# Designing a minibinder against YjbR

The target was the YjbR protein from Actinomycetes.

Target sequence: MATSAHVRTIALGLPETEERTTWNQPTFRVQGKIFCWLTEDGAAAGVKVNKAERTELIAADPEKFFHTEHDTRYNVVQIRLDRIDQDELAELVRDAWQATAPARLRSSLEQ

Starting binder: MIELTDEQMREMSKKAVAELSPSEREYYVKNPIAAVVGYDDGEYAVDGLSGEQTMRRQEIFYEVLKEFYEEDQQ

Backbone model:
């Protein structure tokens, strides 16, 4: 089981990542671009993820991953934090950062 | 590095928001983080902006989205 504190710890450990509260929700940004955020109640996290991977995640585990009908337009998925373990959460947050960060930063992490 | 004015950012935002349906605009006014993440990553993404300009562009996008939503309600 994961928590919003785990999301915060994972995200802030990534290169050049900062937290900003944006429209009443904590967001995690690299060079101003958001790759991860928390719902206001802290029960879920959103992450950037391509549409094909989002489809696979939701199909494999709809109790853990979801999106609304309107979210089909964008490359995001929501994660129910009390249904995911910390290692899987860390992988998803790190992947979202890698999809968002400039190439110079991604090279240093892929070691 | 490139630099955009607020007016240029607004014009780009209008093109993106115009593609949304009234139902989508209502949803994203209430859930703006997902919309902004999508705007930064989609066909409207702009490479080479500073972090400050990126955040300014996000703010302008949300303002334009609210304007279209308000027009939809008339």
């Amino acid at each position: 089981m994961a928590t919003s504190a785990h999301v915060r710890t994972i995200a802030l450990g990534l290169p050049e990542t900062e937290e900003r509260t944006t429209w009443n929700q904590p967001t995690f940004r690299v060079q101003g671009k958001i790759f991860c955020w928390l719902t206001e109640d802290g029960a879920a996290a959103g992450v950037k993820v391509n549409k094909a991977e989002r489809t696979e995640l939701i199909a494999a585990d709809p109790e853990k991953f979801f999106h609304t009908e309107h979210d089909t337009r964008y490359n995001v998925v929501q994660i129910r934090l009390d249904r995911i373990d910390q290692d899987e959460l860390a992988e998803l947050v790190r992947d979202a950062w890698q999809a968002t960060a400039p190439a110079r930063l991604r090279s240093s992490l892929e070691q | 590095m490139i630099e955009l004015t607020d007016e240029q950012m607004r014009e780009m935002s209008k093109k993106a928001v115009a593609e949304l349906s009234p139902s989508e605009r209502e949803y994203y006014v209430k859930n703006p983080i997902a919309a902004v993440v999508g705007y930064d990553d989609g066909e409207y993404a702009v490479d080479g902006l500073s972090g400050e300009q990126t955040m300014r562009r996000q703010e302008i996008f949300y303002e334009v989205l609210k304007e279209f939503y308000e027009e939809d309600q008339q």

All structures here were computed, so every effect on binding is a prediction rather than a measurement.

## Helix 2 and the surrounding scaffold

The first design put alanine in place of binder Tyr27 and asparagine in place of Asp40. Tyr27, on helix 2, had hydrogen-bonded to target Thr68 and rested against Thr68 and His70, while Asp40 only grazed target Lys33. The pair was predicted to weaken binding and was dropped. Ala27 still touched His70 but no longer reached Thr68. Losing the tyrosine was the likelier cause, though the mutations were not separated.

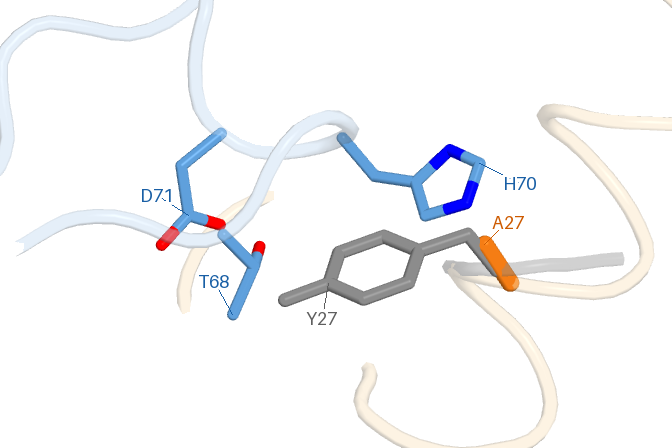
Alanine (orange) in place of binder Tyr27 (gray), with target Thr68, His70 and Asp71 in blue. In every panel, a dashed line is a polar contact in that particular model; the description keeps to bonds found in a majority of the models.

Next came leucine in place of binder Tyr28 and glycine in place of Ala45, a loop residue off the interface. Tyr28 had lain against target His70 and Tyr74 and hydrogen-bonded to the His70 backbone. The prediction hardly moved, so the starting binder remained the current lead. Leu28 kept only Tyr74, and the contacts did not explain why that was tolerated.

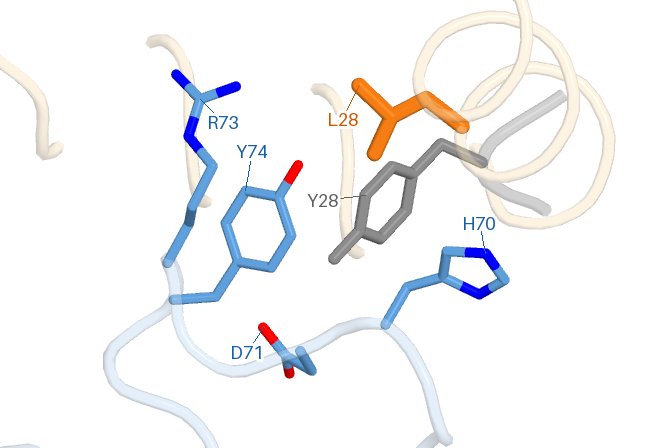
Leucine in place of binder Tyr28, beside target His70, Asp71, Arg73 and Tyr74.

Isoleucine in place of Met12 altered a position on binder helix 1 that had no lasting contact with the target. This design came out ahead in the prediction and became the current lead. Ile12 also stayed clear of the target, so any benefit was presumably indirect, perhaps through the binder's own packing.

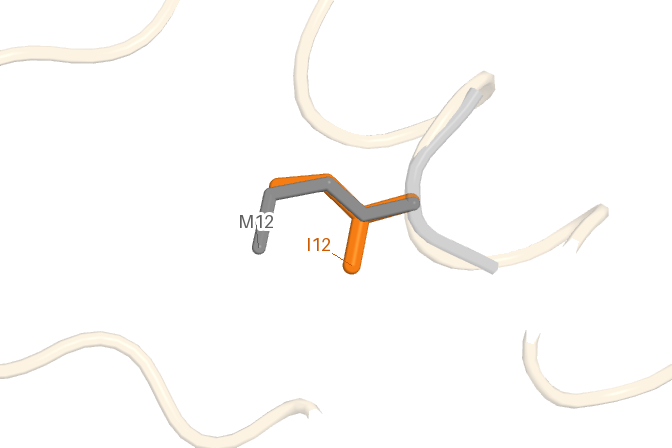
Isoleucine in place of binder Met12, with no target residue near enough to show.

## Helix 3 and the His70–Asn75 stretch of the target

On binder helix 3, lysine went in place of Ile33, which had nestled among target Thr22, Trp23, Ile34 and Trp37. Predicted binding was about the same, and isoleucine stayed. Lys33 lay along target Gln25 and Trp37 and hydrogen-bonded to Gln25. Its long aliphatic stem and polar tip may together have offset the lost hydrophobic contacts.

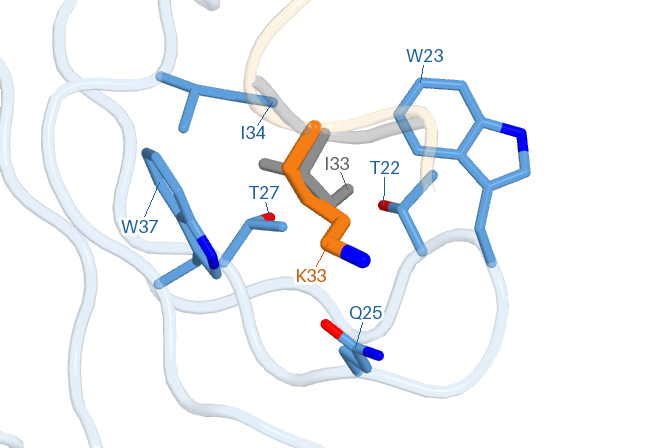
Lysine in place of binder Ile33, among target Thr22, Trp23, Gln25, Ile34 and Trp37.

Another design put glutamate in place of both Ser23 and Asp41 of the binder. Ser23 had only brushed target His70, whereas Asp41 formed a salt bridge with target Lys48 and a hydrogen bond with Asn75. The result was a predicted gain, and both mutations joined Ile12 in the current lead. Glu23 hydrogen-bonded to His70, while Glu41 kept its polar partners and settled against Asn75. Longer reach may have helped, but neither mutation could be credited alone.

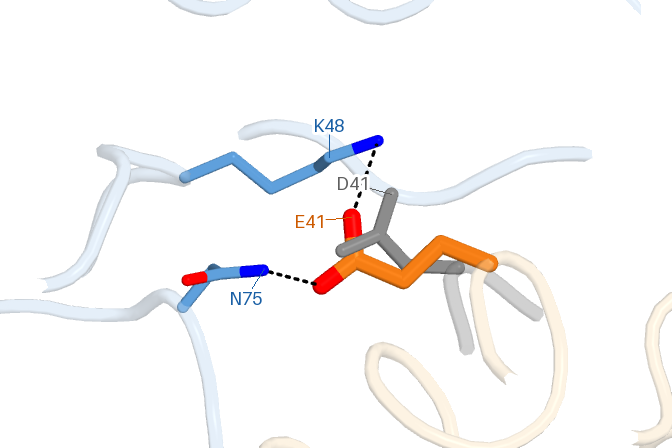
Glutamate in place of binder Asp41, with target Lys48 and Asn75.

Leucine in place of binder Tyr28 was then tried alone. By now the tyrosine hydrogen-bonded to target Asp71 as well as engaging His70 and Tyr74. The design scored below the current lead and was set aside. Leu28 again held only Tyr74, and several helix 3 contacts slipped. The changed background, or the absence of Gly45, might explain the difference from the earlier leucine design.

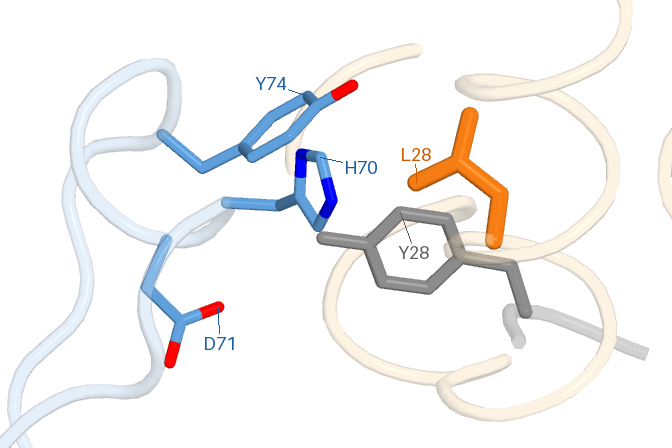
Leucine in place of binder Tyr28, near target His70, Asp71 and Tyr74.

Phenylalanine in place of binder Glu24 changed the salt-bridge partner of target Arg73. It was predicted to impair binding and was not kept. The ring leaned on target His70 instead, apparently a poor exchange for a negative charge facing the arginine.

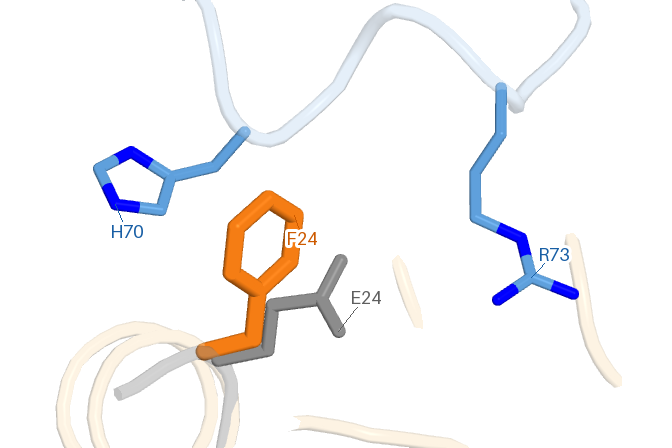
Phenylalanine in place of binder Glu24, with target His70 and Arg73.

## The hydrophobic patch and its flanks

Methionine in place of binder Ala34 was combined with tryptophan in place of Val37. The alanine had touched target Val76, and the valine had sat against target Ile34, Trp37, Lys48 and Val76. A large predicted loss ruled the pair out. Met34 met target Trp37 and Tyr74, and the new tryptophan extended to target Phe35, Val47 and Tyr74, but binder Tyr28 came off His70. The extra bulk probably shifted the binder, despite the wider contact.

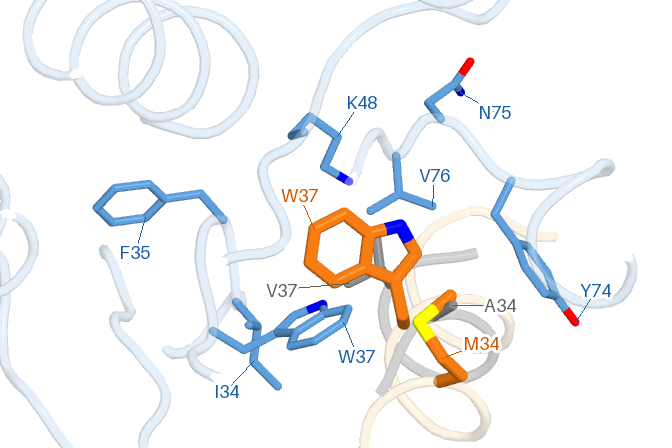
Tryptophan in place of binder Val37 and methionine in place of Ala34, against target Ile34, Phe35, Trp37, Lys48, Tyr74 and Val76.

The next design had serine in place of binder Ile33, then in contact with target Trp23, Gln25, Ile34 and Trp37. It came out behind in the prediction, and Ile33 was retained. Like lysine, serine hydrogen-bonded to Gln25 and touched target Trp37, but it offered little hydrocarbon surface. The comparison suggested that this position needed a substantial aliphatic portion.

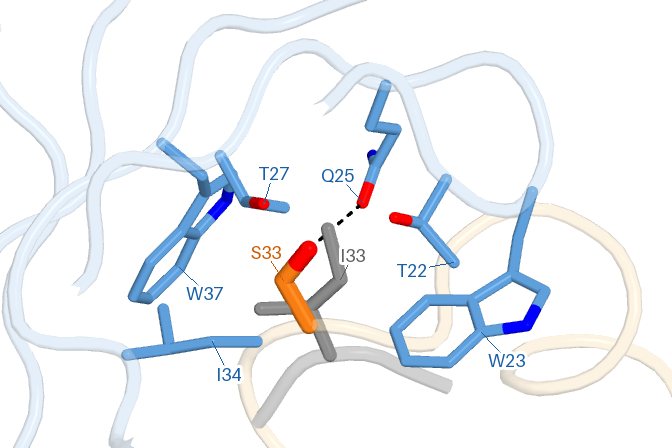
Serine in place of binder Ile33, among target Trp23, Gln25, Ile34 and Trp37.

Back on helix 2, valine went in place of binder Glu23, which had hydrogen-bonded to target His70. The design scored level with the current lead, which kept its glutamate. Val23 only skimmed His70, so that hydrogen bond appeared to contribute little.

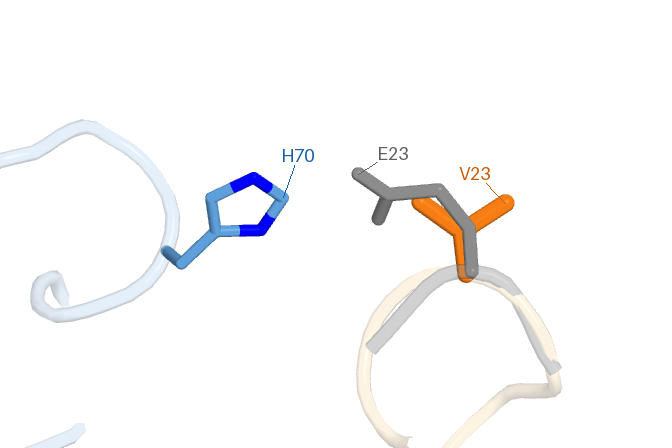
Valine in place of binder Glu23, next to target His70.

## Helix 4 and the target's Gly32 loop

Glutamine in place of binder Thr54 changed a residue resting on target Gly32 and Lys33. This was predicted to weaken binding greatly and was discarded. Gln54 touched the same residues, so the local contacts gave no explanation. Farther away, binder Tyr28 lost its hydrogen bonding to target Asp71 and binder Ala34 left target Val76, hinting that the longer side chain had tilted the binder.

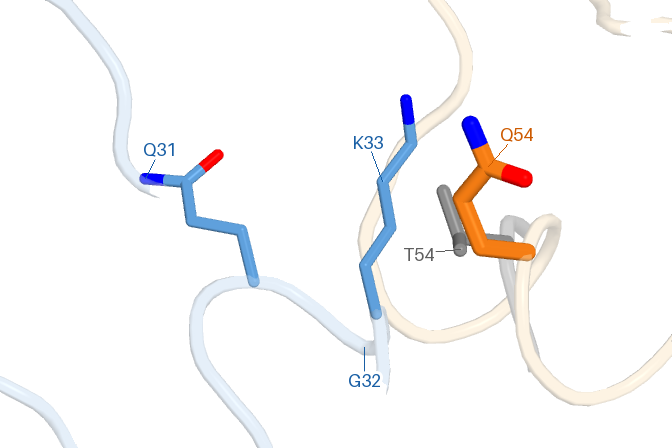
Glutamine in place of binder Thr54, beside target Gln31, Gly32 and Lys33.

A helical turn away, serine went in place of binder Gly51, which had made only glancing contact with target Gln31 and Gly32. The prediction was essentially unchanged, and the mutation was not adopted. Ser51 fitted against Gln31 and hydrogen-bonded to the Gly32 backbone, a bond that may merely have replaced one to water.

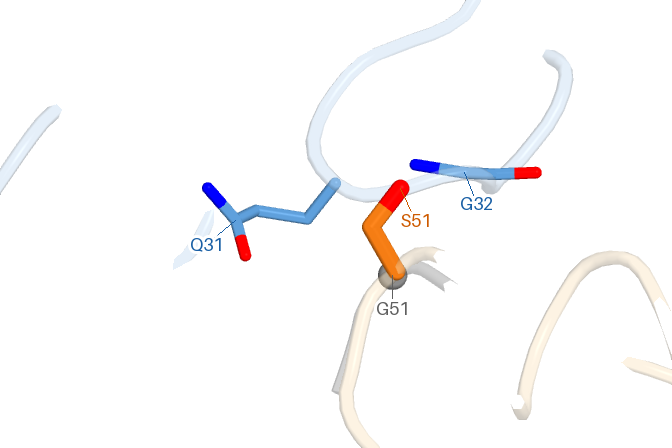
Serine in place of binder Gly51, with target Gln31 and Gly32.

## Helix 3 against target Lys48 and Val76

Methionine in place of binder Ala34, the neighbor of target Val76, was then tested by itself. It scored far below the current lead and was rejected. Met34 reached target Trp37, Asp71 and Val76, while binder Tyr28 lost its packing against His70 and its bonds to Asp71. Methionine alone thus sufficed for a large predicted loss, probably through crowding, which left the earlier tryptophan's own effect unresolved.

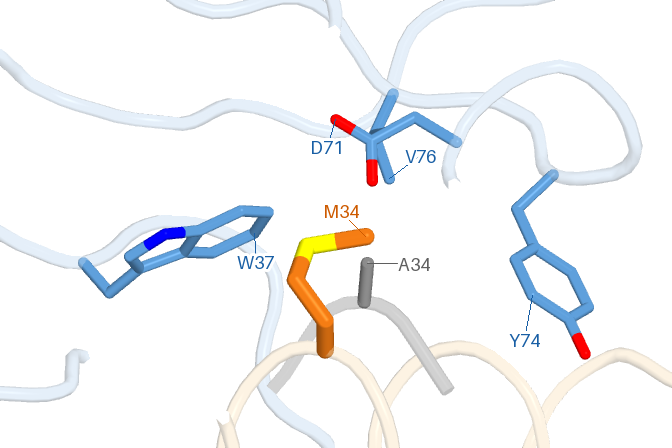
Methionine in place of binder Ala34, among target Trp37, Asp71, Tyr74 and Val76.

One design carried phenylalanine in place of both Leu20 and Glu41 of the binder. Leu20 had hovered at the edge of target Arg73 and Tyr74, and Glu41 had paired with target Lys48 and Asn75. The predicted loss was large, and neither mutation survived. Phe20 lay against Arg73 and Phe41 against target Lys33, Lys48 and Thr100. A ring could not supply the glutamate's salt bridge or hydrogen bond, plausibly the main cost.

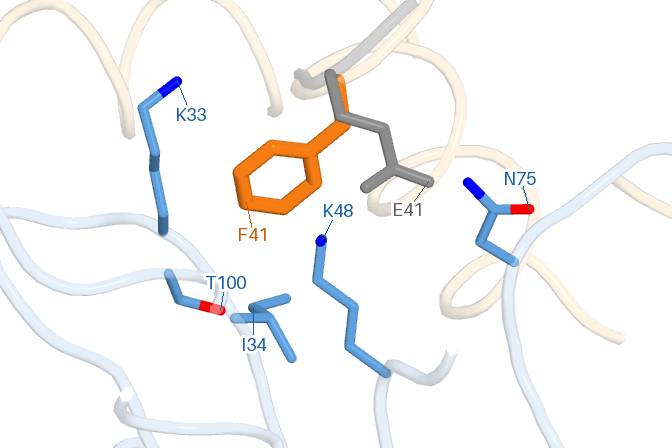
Phenylalanine in place of binder Glu41, with target Lys33, Lys48, Asn75 and Thr100.

Glutamine in place of binder Glu41, the partner of Lys48 and Asn75, came together with asparagine in place of Gly38, which had lightly touched target Tyr74. The design fell far behind in the prediction and was dropped. Gln41 still touched its partners but made neither salt bridge nor hydrogen bond. Asn38 pressed on Tyr74 and bonded to the Asn75 backbone, while binder Tyr28 left target His70. Lost charge, added bulk or both could have been responsible.

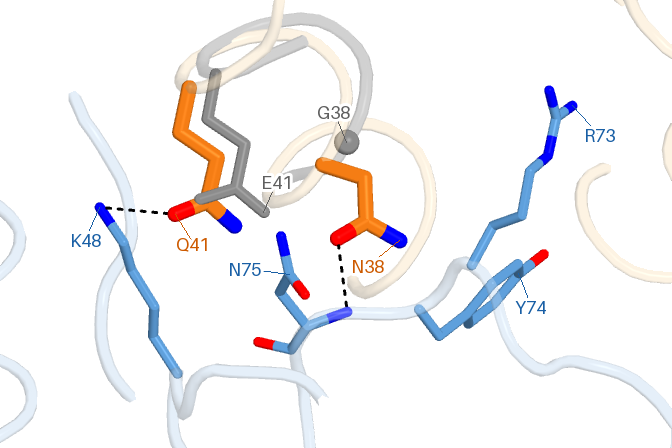
Glutamine in place of binder Glu41 and asparagine in place of Gly38, near target Lys48, Arg73, Tyr74 and Asn75.

## Around target His70 and Tyr74

Histidine in place of binder Tyr28 revisited the ring that touched target His70 and Tyr74 and hydrogen-bonded to His70 and Asp71. It was predicted to improve binding and entered the current lead. His28 kept only the packing against His70, and binder Tyr27 regained its hydrogen bond to target Thr68. The Tyr28 hydrogen bonds thus seemed dispensable. Leucine alone had also restored the Thr68 bond but had lost His70, so a compact ring that stayed on His70 may have made the difference.

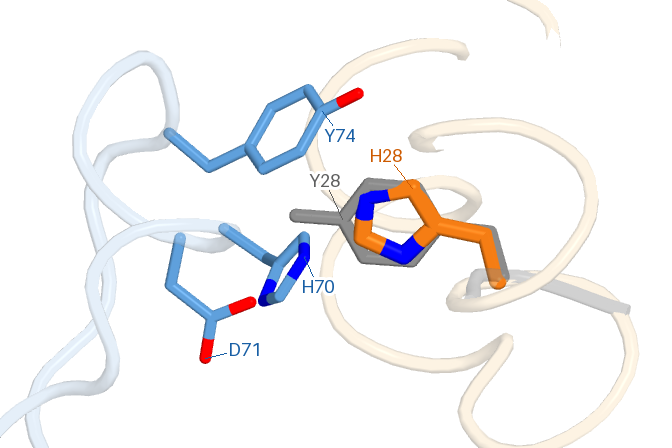
Histidine in place of binder Tyr28, beside target His70, Asp71 and Tyr74.

Phenylalanine in place of binder Tyr27 was paired with alanine in place of Gly38. The tyrosine had bonded to target Thr68 and leaned on His70, and the glycine had just reached target Tyr74. Together they were predicted to impair binding severely and were not kept. Phe27 touched Thr68 and His70 without a hydrogen bond, Ala38 sat against Tyr74, and binder His28, Ala34 and Ala35 all lost contacts. The missing hydroxyl and an intruding methyl were both plausible causes.

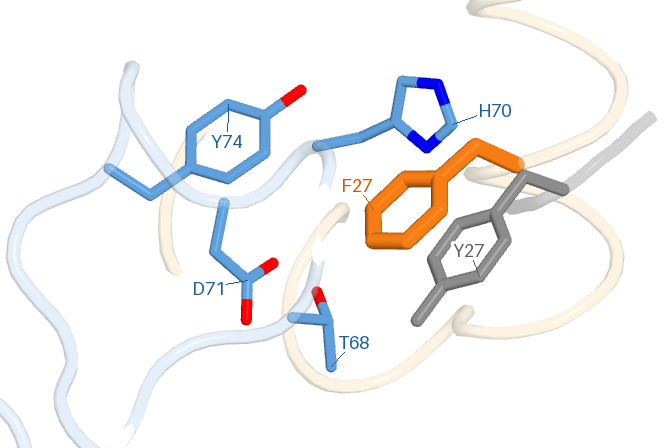
Phenylalanine in place of binder Tyr27, with target Thr68, His70, Asp71 and Tyr74.

Valine in place of binder Leu20, on the fringe of target Arg73 and Tyr74, accompanied proline in place of Glu41, still bonded to target Lys48 and Asn75. This design scored far below the current lead. Neither new residue held on to the target. Proline removed the salt bridge and may also have distorted helix 3, though valine's share was unknown.

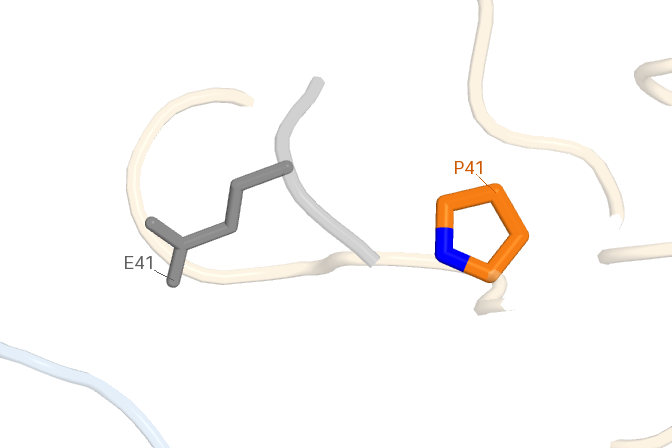
Proline in place of binder Glu41, with the old binder laid onto the new pose and no target residue near enough to show.

## The interface as a whole

The best design carried isoleucine in place of Met12, glutamate in place of Ser23, histidine in place of Tyr28 and glutamate in place of Asp41. It showed a large predicted gain over the start, with a confidently modeled interface.

Final binder: MIELTDEQMREISKKAVAELSPEEREYHVKNPIAAVVGYDEGEYAVDGLSGEQTMRRQEIFYEVLKEFYEEDQQ

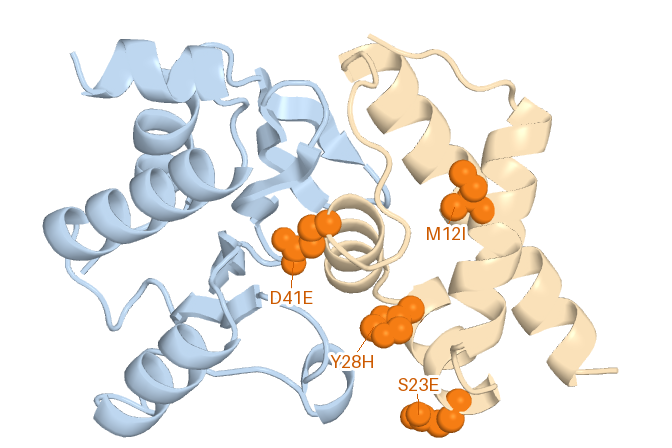
The final complex, with the target pale blue, the binder pale orange and side chains that differ from the start as orange spheres.

The predictions favored a binder whose helix 3 laid aliphatic side chains, Ile33 and Val37, across the patch formed by target Ile34, Trp37 and Val76. Lysine was tolerated at binder position 33, whereas serine was not. Acidic residues were preferred at binder position 24, facing target Arg73, and probably at 41, facing Lys48 and Asn75, although 41 was never changed alone. On helix 2, the favored arrangement was His28 against target His70, with Tyr27 bonded to Thr68. Binder Pro32, Val36 and Tyr62 covered target Trp23, and binder Met55 and Gln58 engaged target Arg29 and Gly32, but these went untested.

The main thing to avoid was extra bulk at binder Ala34, Thr54 and possibly Gly38, where larger side chains came with disturbed contacts elsewhere. Hydrogen bonds from binder positions 23 and 51 made little predicted difference. Overall, the predictions favored a close hydrophobic fit flanked by matched charges, with small residues where the two proteins came closest.